The starting design is a 63-residue minibinder that lays the first of its two helices across the strands and loops of its target, a DUF192 domain-containing protein from Candidatus Gottesmanbacteria.

Target sequence: MARTGKDILSESARGRKLGAASAATHSPHLPFGRRPPVVRAIIRDQTFTIETAVTREERELGLGNRKTMPMDHGMVFLFGVRGKYDFWMRGMQFPLDFLWIGENKILDITTNVPPPVGNEPPVQLTAKVPVDKILELNAGTVSRLRIQIGDEITFVTN

Starting binder: MTEEERKKLRDKEIEKIQAPLVYIEVFLEGRANNNSLSKEEREIYRRKYEELKEFIKKNFPYF

Here is the predicted structure of the unmutated complex.
């Protein structure tokens, strides 16, 4: 069983929480002293306000411990290199749609992923193909906008 | 230090560099797509984005 540059069974790579109490308001461990900014993503002519998660700490915080998220908001997990990254719903309190992205194309979609209830083990997720970004949106977004595999995503920053 | 230990240390240091670069990559892409900028500005950001994207792809393992 070949390993890439990451341990796919480690808690930092595979057991990572997809939850956060709130977006972090500072980032003392960044070399530049700033948190990554919110970006906009345009999909099917709908604009989303998207938080970025790049560092291990940011990815572990995710959207966990939030009770809701605005329907035009989301979080993108950025890896920069194609791979089959594993995600869990640990710490989540509401359901999500997942878009598995290669560069600017949606390569796979997983819809209506439920949060854990009580002490149930969290749902585990992996894309069917290598991706370099994963975008988490409120469950129902894919259906509402009729998002399909092959659709483009355009990122815009100020 | 063994070769395995040396490799693990290199991988750890590479991760510290790769993560900020991946963020900068999406920022540059986003600027290249920002229609509030002039065409000349967007072209500069597009070029820098493509250069960084290629650098990351060639030089870093995935996380």
């Amino acid at each position: 069983m070949a390993r890439t540059g990451k341990d796919i069974l480690s808690e930092s790579a595979r057991g990572r929480k997809l939850g956060a109490a709130s977006a972090a308001t500072h980032s003392p461990h960044l070399p530049f002293g700033r948190r990554p900014p919110v970006v906009r993503a345009i999909i099917r002519d709908q604009t989303f306000t998207i938080e970025t998660a790049v560092t291990r700490e940011e990815r572990e915080l995710g959207l966990g411990n939030r009770k809701t998220m605005p329907m035009d908001h989301g979080m993108v997990f950025l890896f920069g290199v194609r791979g089959k990254y594993d995600f869990w719903m640990r710490g989540m309190q509401f359901p999500l749609d997942f878009l598995w992205i290669g560069e600017n194309k949606i390569l796979d979609i997983t819809t209506n992923v439920p949060p854990p209830v009580g002490n149930e083990p969290p749902v585990q997720l992996t894309a069917k193909v290598p991706v370099d970004k994963i975008l988490e949106l409120n469950a129902g977004t894919v259906s509402r906008l009729r998002i399909q595999i092959g659709d483009e995503i355009t990122f815009v920053t100020n | 230090m063994t070769e395995e230990e040396r490799k693990k240390l290199r991988d750890k240091e590479i991760e510290k560099i790769q993560a900020p670069l991946v963020y900068i990559e999406v920022f540059l892409e986003g600027r290249a797509n920002n229609n509030s900028l002039s065409k000349e500005e967007r072209e500069i950001y597009r070029r820098k984005y493509e250069e960084l994207k290629e650098f990351i792809k060639k030089n870093f393992p995935y996380f």

Every structure here is computed, and every verdict on binding comes from a prediction of interface quality rather than a measurement.

At one end of the interface, binder Glu15 forms a salt bridge with target Arg56. In the middle, binder Ala19, Val22, Tyr23 and Val26 cover a largely nonpolar surface that includes target Pro37, Val54, Leu78 and Phe155. Farther along, binder Gly30, Asn33 and Asn34 hydrogen-bond to the backbone of the target's last strand. The second helix pairs Lys53 with target Glu103, and the binder's tail rests on the loop around target Val81.

Trial 1, Gln18Leu + Tyr23Val + Asn34Trp + Phe63Ile, scores far below the starting design. In the original binder, Tyr23 lies against target Pro36, Pro37 and Val54, Asn34 bonds to the backbone of target Thr157, and Phe63 meets target Arg59 and Phe79. The variant cannot be placed reliably, so there are no new contacts to show which mutation is responsible.

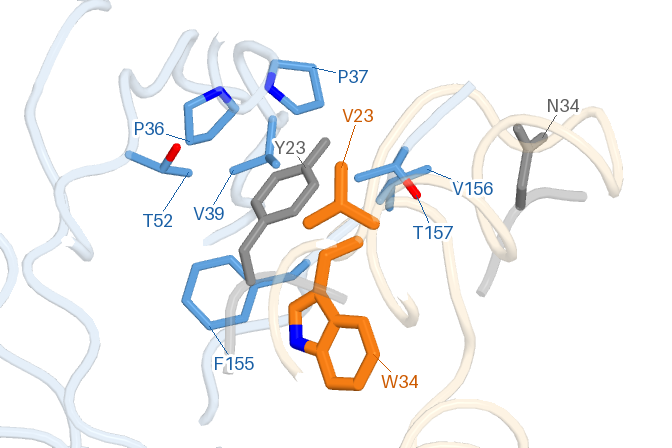
Tyr23Val and Asn34Trp near target Pro37 and Thr157, with old side chains gray, new ones orange and target residues blue. These views use one predicted model apiece and draw its polar contacts as dashes; the discussion ignores those that don't recur across predictions.

In trial 2, Tyr23Ala + Val26Phe is expected to help, and it becomes the running best. Where Val26 reaches only target Leu78 and Phe155, the phenyl ring also reaches target Val39, Thr52, Lys133 and Thr157. Ala23 keeps target Val54 but gives up the prolines, and the binder shifts. The ring probably fills a hydrophobic hollow that valine leaves partly empty, while alanine one turn away may let the helix settle, though the two effects cannot be separated.

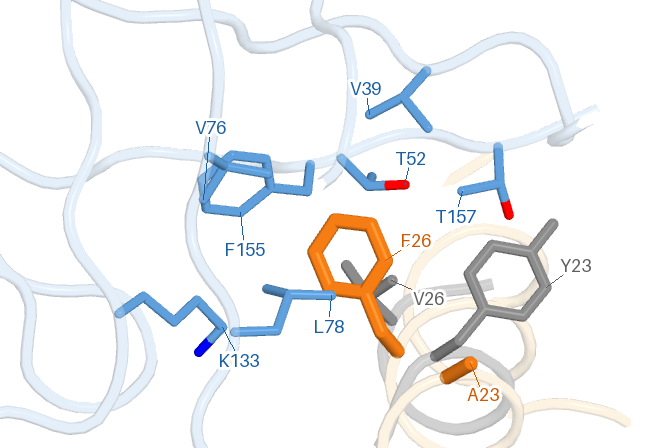
Val26Phe and Tyr23Ala, with target Val39, Thr52, Leu78 and Phe155.

Trial 3 makes Glu15Asn, which scores far below the running best. The salt bridge to target Arg56 disappears, and the shorter, neutral asparagine only grazes target Thr55 and Arg56. The binder also moves, pulling its Ala23 and Phe27 out of their packing contacts. I read the charge pair as an anchor that helps position the whole helix.

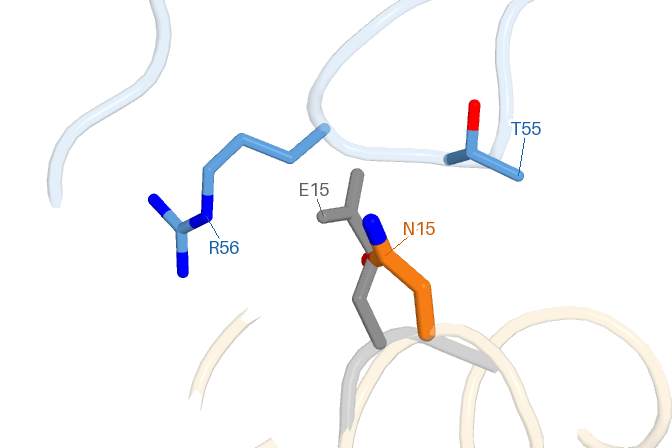
Glu15Asn beside target Thr55 and Arg56.

Gln18Lys + Arg31Leu + Lys57Arg + Tyr62Pro, in trial 4, scores above the running best, and all four mutations are carried forward. Lys18 hydrogen-bonds to the backbone of target Phe79, which glutamine only brushes. Leu31 trades a backbone hydrogen bond to target Thr157 for packing against it, Arg57 just reaches target Val81, and Pro62 sits on target Val81 and Arg82, replacing a tyrosine that has lost its steady contacts. In the adjusted pose, binder Glu29 also pairs with target Lys133. Any of these could contribute to the gain.

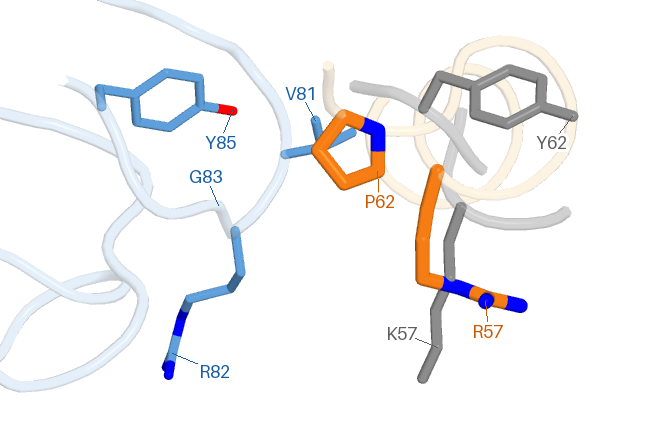
Tyr62Pro and Lys57Arg near target Val81, Arg82 and Tyr85.

Trial 5, Phe26Leu + Lys53Leu, is expected to hurt badly, and it yields no trustworthy pose. It removes both the ring in the hollow around target Leu78 and the charge facing target Glu103. Leucine is smaller than phenylalanine and cannot form a salt bridge, so either loss is a plausible cause.

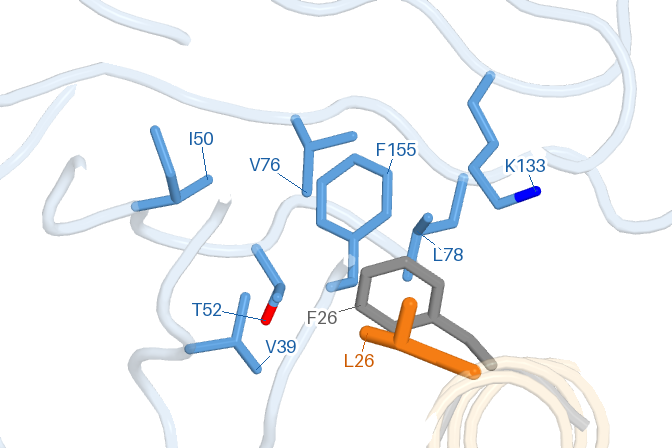
Phe26Leu among target Val39, Val76, Leu78 and Phe155.

With Lys18Leu + Gly30Ile + Asn34Ile + Pro61Met, trial 6 scores far below the running best, and the binder's position becomes uncertain. The side chains of Lys18 and Asn34 bond to the target backbone at Phe79 and Thr157, which their hydrocarbon replacements cannot do. Ile30 may also crowd the spot where the two backbones meet.

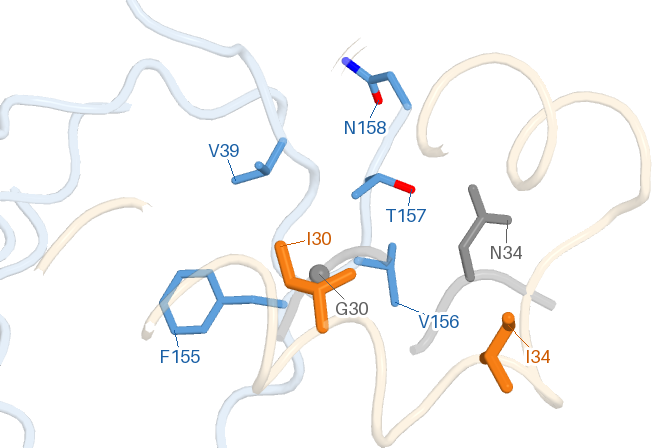
Gly30Ile and Asn34Ile along target Phe155, Val156 and Thr157.

Glu15Gln, the mutation in trial 7, is expected to hurt. In the running best, Glu15 bridges to both Arg56 and Arg59 of the target, whereas glutamine makes only glancing contact with Arg59. Binder Glu29 also loses its bridge to target Lys133. Glutamine has nearly the shape of glutamate, so this comparison suggests that the charge itself matters.

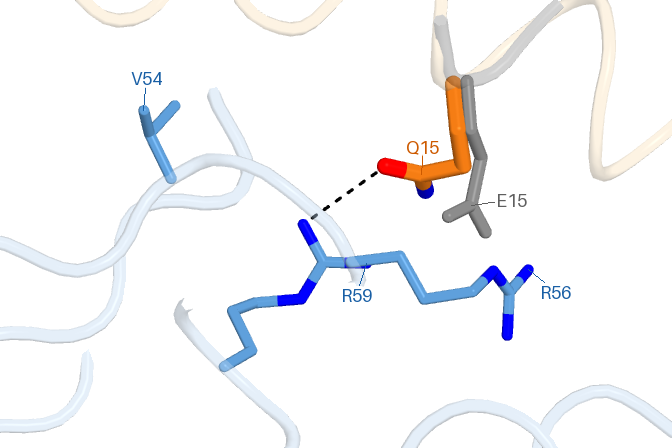
Glu15Gln with target Val54, Arg56 and Arg59.

Trial 8 brings Lys12Thr + Ala23Val and scores below the running best. Thr12 gives up the lysine's contact with target Arg56, and position 23 moves from target His29 to Val54 as the binder shifts. Binder Glu15 loses its bridge to target Arg56 too. A weakened anchor may be the cost, but either mutation could cause it.

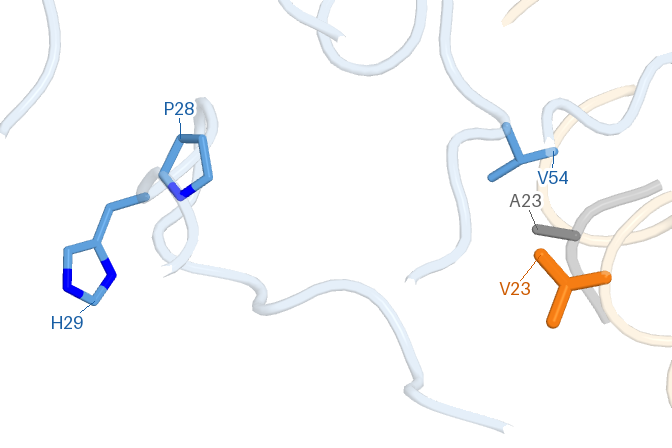
Ala23Val near target Pro28, His29 and Val54.

In trial 9, Glu15Gly + Glu25Gly + Phe26His + Phe60Leu scores far below the running best. No dependable complex emerges, but the chemistry suggests why. The acid facing the target's arginines is gone, a more polar ring replaces the one in the hydrophobic hollow, and two glycines are likely to loosen the helix.

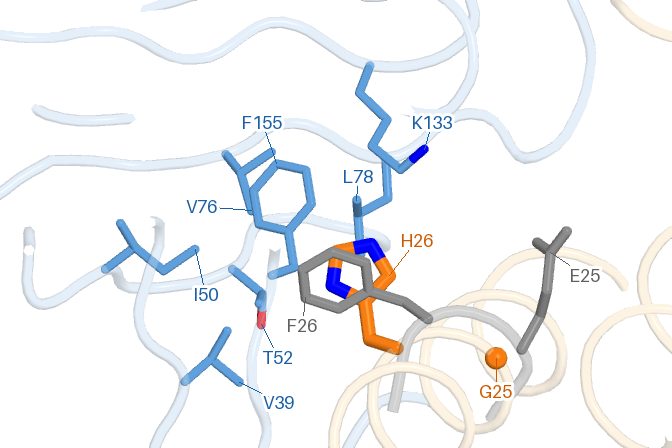
Phe26His and Glu25Gly, with target Val39, Leu78, Lys133 and Phe155.

The trial 10 pair, Ala19Gly + Ala23His, is expected to hurt a great deal. Ala19 rests on target Val54 and Thr55, while glycine scarcely reaches Val54. His23 gains a hydrogen bond to target Thr52 and contact with target Val54, yet the pose changes and binder Val22 comes away from that valine. The new bond apparently cannot pay for the disturbed packing.

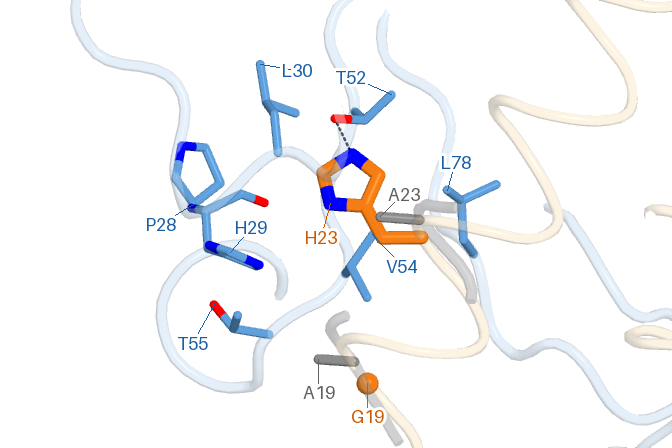
Ala23His and Ala19Gly near target His29, Thr52, Val54 and Thr55.

Trial 11, Glu15Leu + Val22Ile + Glu25Lys + Phe60Tyr, scores far below the running best and has no convincing placement. Losing the salt bridges at position 15 is a likely contributor, given trials 3 and 7. Ile22 also adds bulk where valine already fits against target Val54, Leu78, Phe79 and Gly80, but its own effect is unknown.

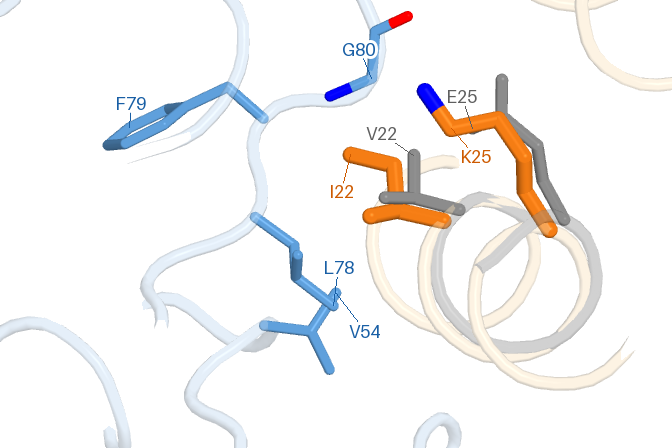
Val22Ile and Glu25Lys beside target Val54, Leu78, Phe79 and Gly80.

Ala19Met + Gly30Ile, in trial 12, scores below the running best. Met19 keeps the alanine's partners. Ile30 lies against target Val39 and Phe155 through Thr157, but glycine's backbone-to-backbone hydrogen bond with Thr157 is gone. In the shifted pose, binder Lys18 also loses its bond to target Phe79. The added bulk may hold the helix away from the strand.

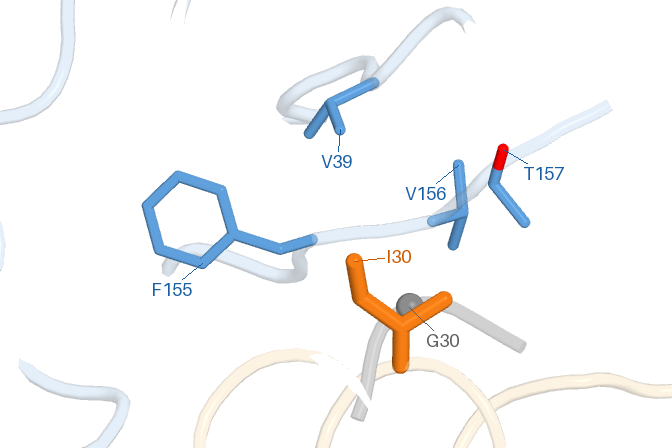
Gly30Ile with target Val39, Phe155, Val156 and Thr157.

Trial 13 combines Lys12Arg + Phe27Arg + Lys53Ser + Phe60Leu and is expected to hurt severely. In the running best, Lys12 leans on target Arg56, Phe27 on target Pro31, Phe32, Pro37 and Val39, and Lys53 pairs with target Glu103. The variant's pose is too uncertain to tell which disturbance counts.

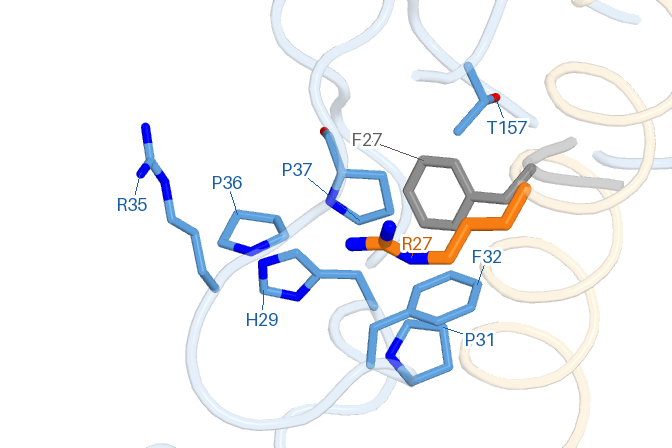
Phe27Arg near target Pro31, Phe32 and Pro37.

Trial 14 takes Phe27Arg alone, which scores above the running best and is kept. Arginine sheds most of the ring's packing and the backbone bond to target Thr157, but stays on target Pro37 and hydrogen-bonds to the backbone of target Asn158. Binder Leu31 now touches that asparagine as well. A long side chain with a polar tip seems to suit the end of the target chain. The drop in trial 13 therefore points to the other three mutations, alone or in combination with this one.

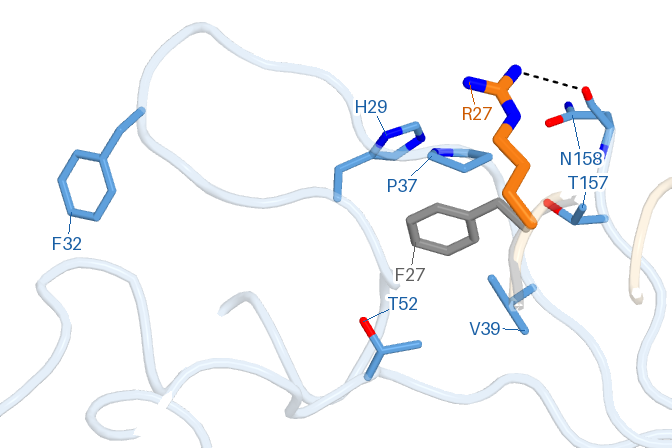
Phe27Arg with target Pro37, Thr157 and Asn158.

In trial 15, Asp11Glu + Glu25Phe scores far below the new running best, with no reliable pose. Asp11 has no steady partner and Glu25 only skims target Gly80, so the contacts do not explain the result.

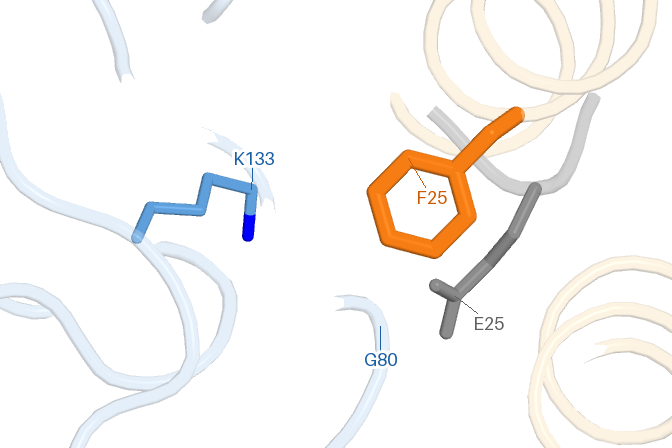
Glu25Phe near target Gly80 and Lys133.

Asp11Leu + Lys12Gln, in trial 16, is expected to hurt substantially, and it too leaves the binding arrangement unresolved. Of the original residues, only Lys12 holds a contact, with target Arg56. Disturbing it may matter, as may placing a hydrophobic side chain where the target offers no steady partner.

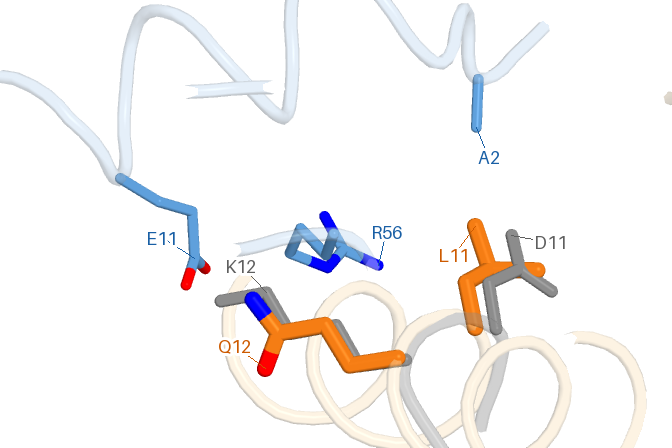
Lys12Gln and Asp11Leu, with target Ala2, Glu11 and Arg56.

Trial 17, Glu25His + Glu29Val + Gly30Ile + Lys53Asn, scores far below the running best. Val29 and Asn53 forfeit the salt bridges to target Lys133 and Glu103, and Ile30 again replaces the backbone bond to target Thr157 with packing. The binder repositions, with His25 and Asn53 both engaging target Gly80, while Glu15 loses target Arg59. The new contacts appear to be a poor exchange for those polar links.

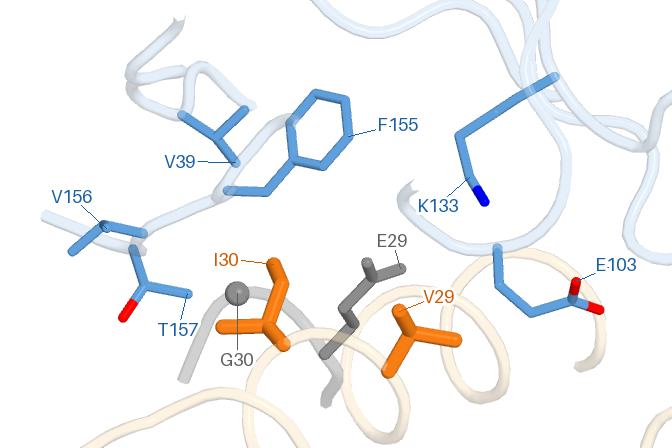
Gly30Ile and Glu29Val near target Glu103, Lys133, Phe155 and Thr157.

For trial 18, Lys16Glu + Glu25Gln + Phe26Leu + Lys39Glu is expected to hurt greatly. Leu26 retains target Val39, Leu78 and Phe155 but misses target Thr52, Val76 and Lys133, and binder Leu31 and Asn34 lose packing near the target's C-terminus. An underfilled hollow fits this result and trial 5. Still, the two charge reversals could contribute, even without steady target contacts.

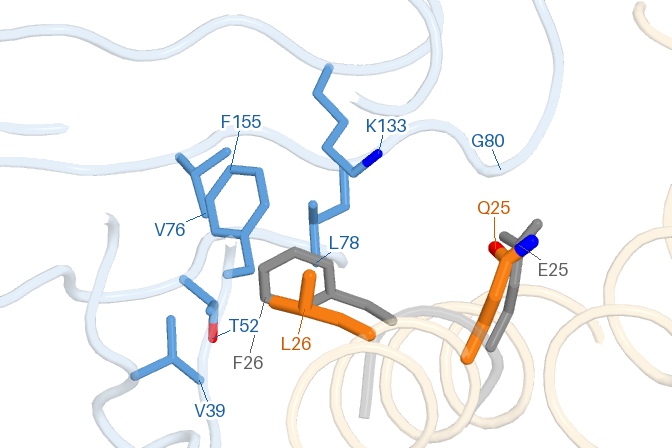
Phe26Leu and Glu25Gln among target Val39, Leu78, Gly80 and Phe155.

The best design overall comes from trial 14 and carries Gln18Lys + Tyr23Ala + Val26Phe + Phe27Arg + Arg31Leu + Lys57Arg + Tyr62Pro. It scores far above the start, and its interface is predicted with confidence.

Final binder: MTEEERKKLRDKEIEKIKAPLVAIEFRLEGLANNNSLSKEEREIYRRKYEELKEFIRKNFPPF

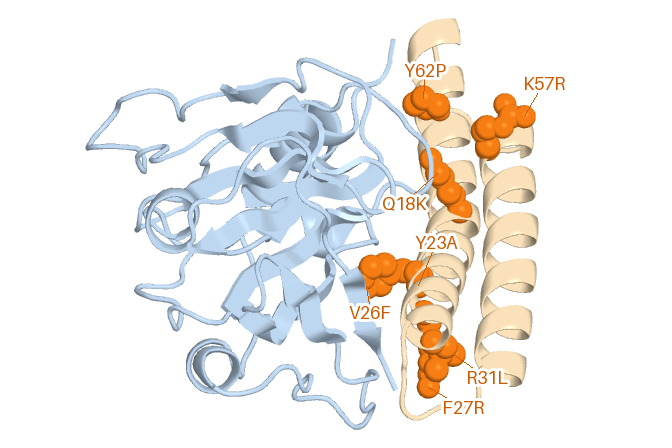
The final complex, with the target pale blue, the binder pale orange and side chains that differ from the start as orange spheres.

For this target, the predictions favor a helix with a close-fitting hydrophobic center and polar anchors on either side. At the center, they favor phenylalanine at binder position 26, in the hollow lined by target Val39, Val76, Leu78 and Phe155, with compact Ala19, Val22 and Ala23 nearby. The anchors best supported by single mutations are Glu15, facing target Arg56 and Arg59, and Arg27, reaching the backbone of target Asn158. The favored design also keeps Gly30, Asn33 and Asn34 bonded to the target's last strand, Lys12 on target Arg56, Lys18 on the backbone of target Phe79, and complementary charges at 29 and 53 for target Lys133 and Glu103. Binder Leu31 and Pro62 add packing at the edges. Apart from 15 and 27, these positions change only in groups, so their roles are less certain. The predictions argue against neutralizing position 15, shrinking the side chain at 26, adding bulk at 30, putting new glycines in the helix, or trading salt bridges and backbone hydrogen bonds for extra nonpolar contact.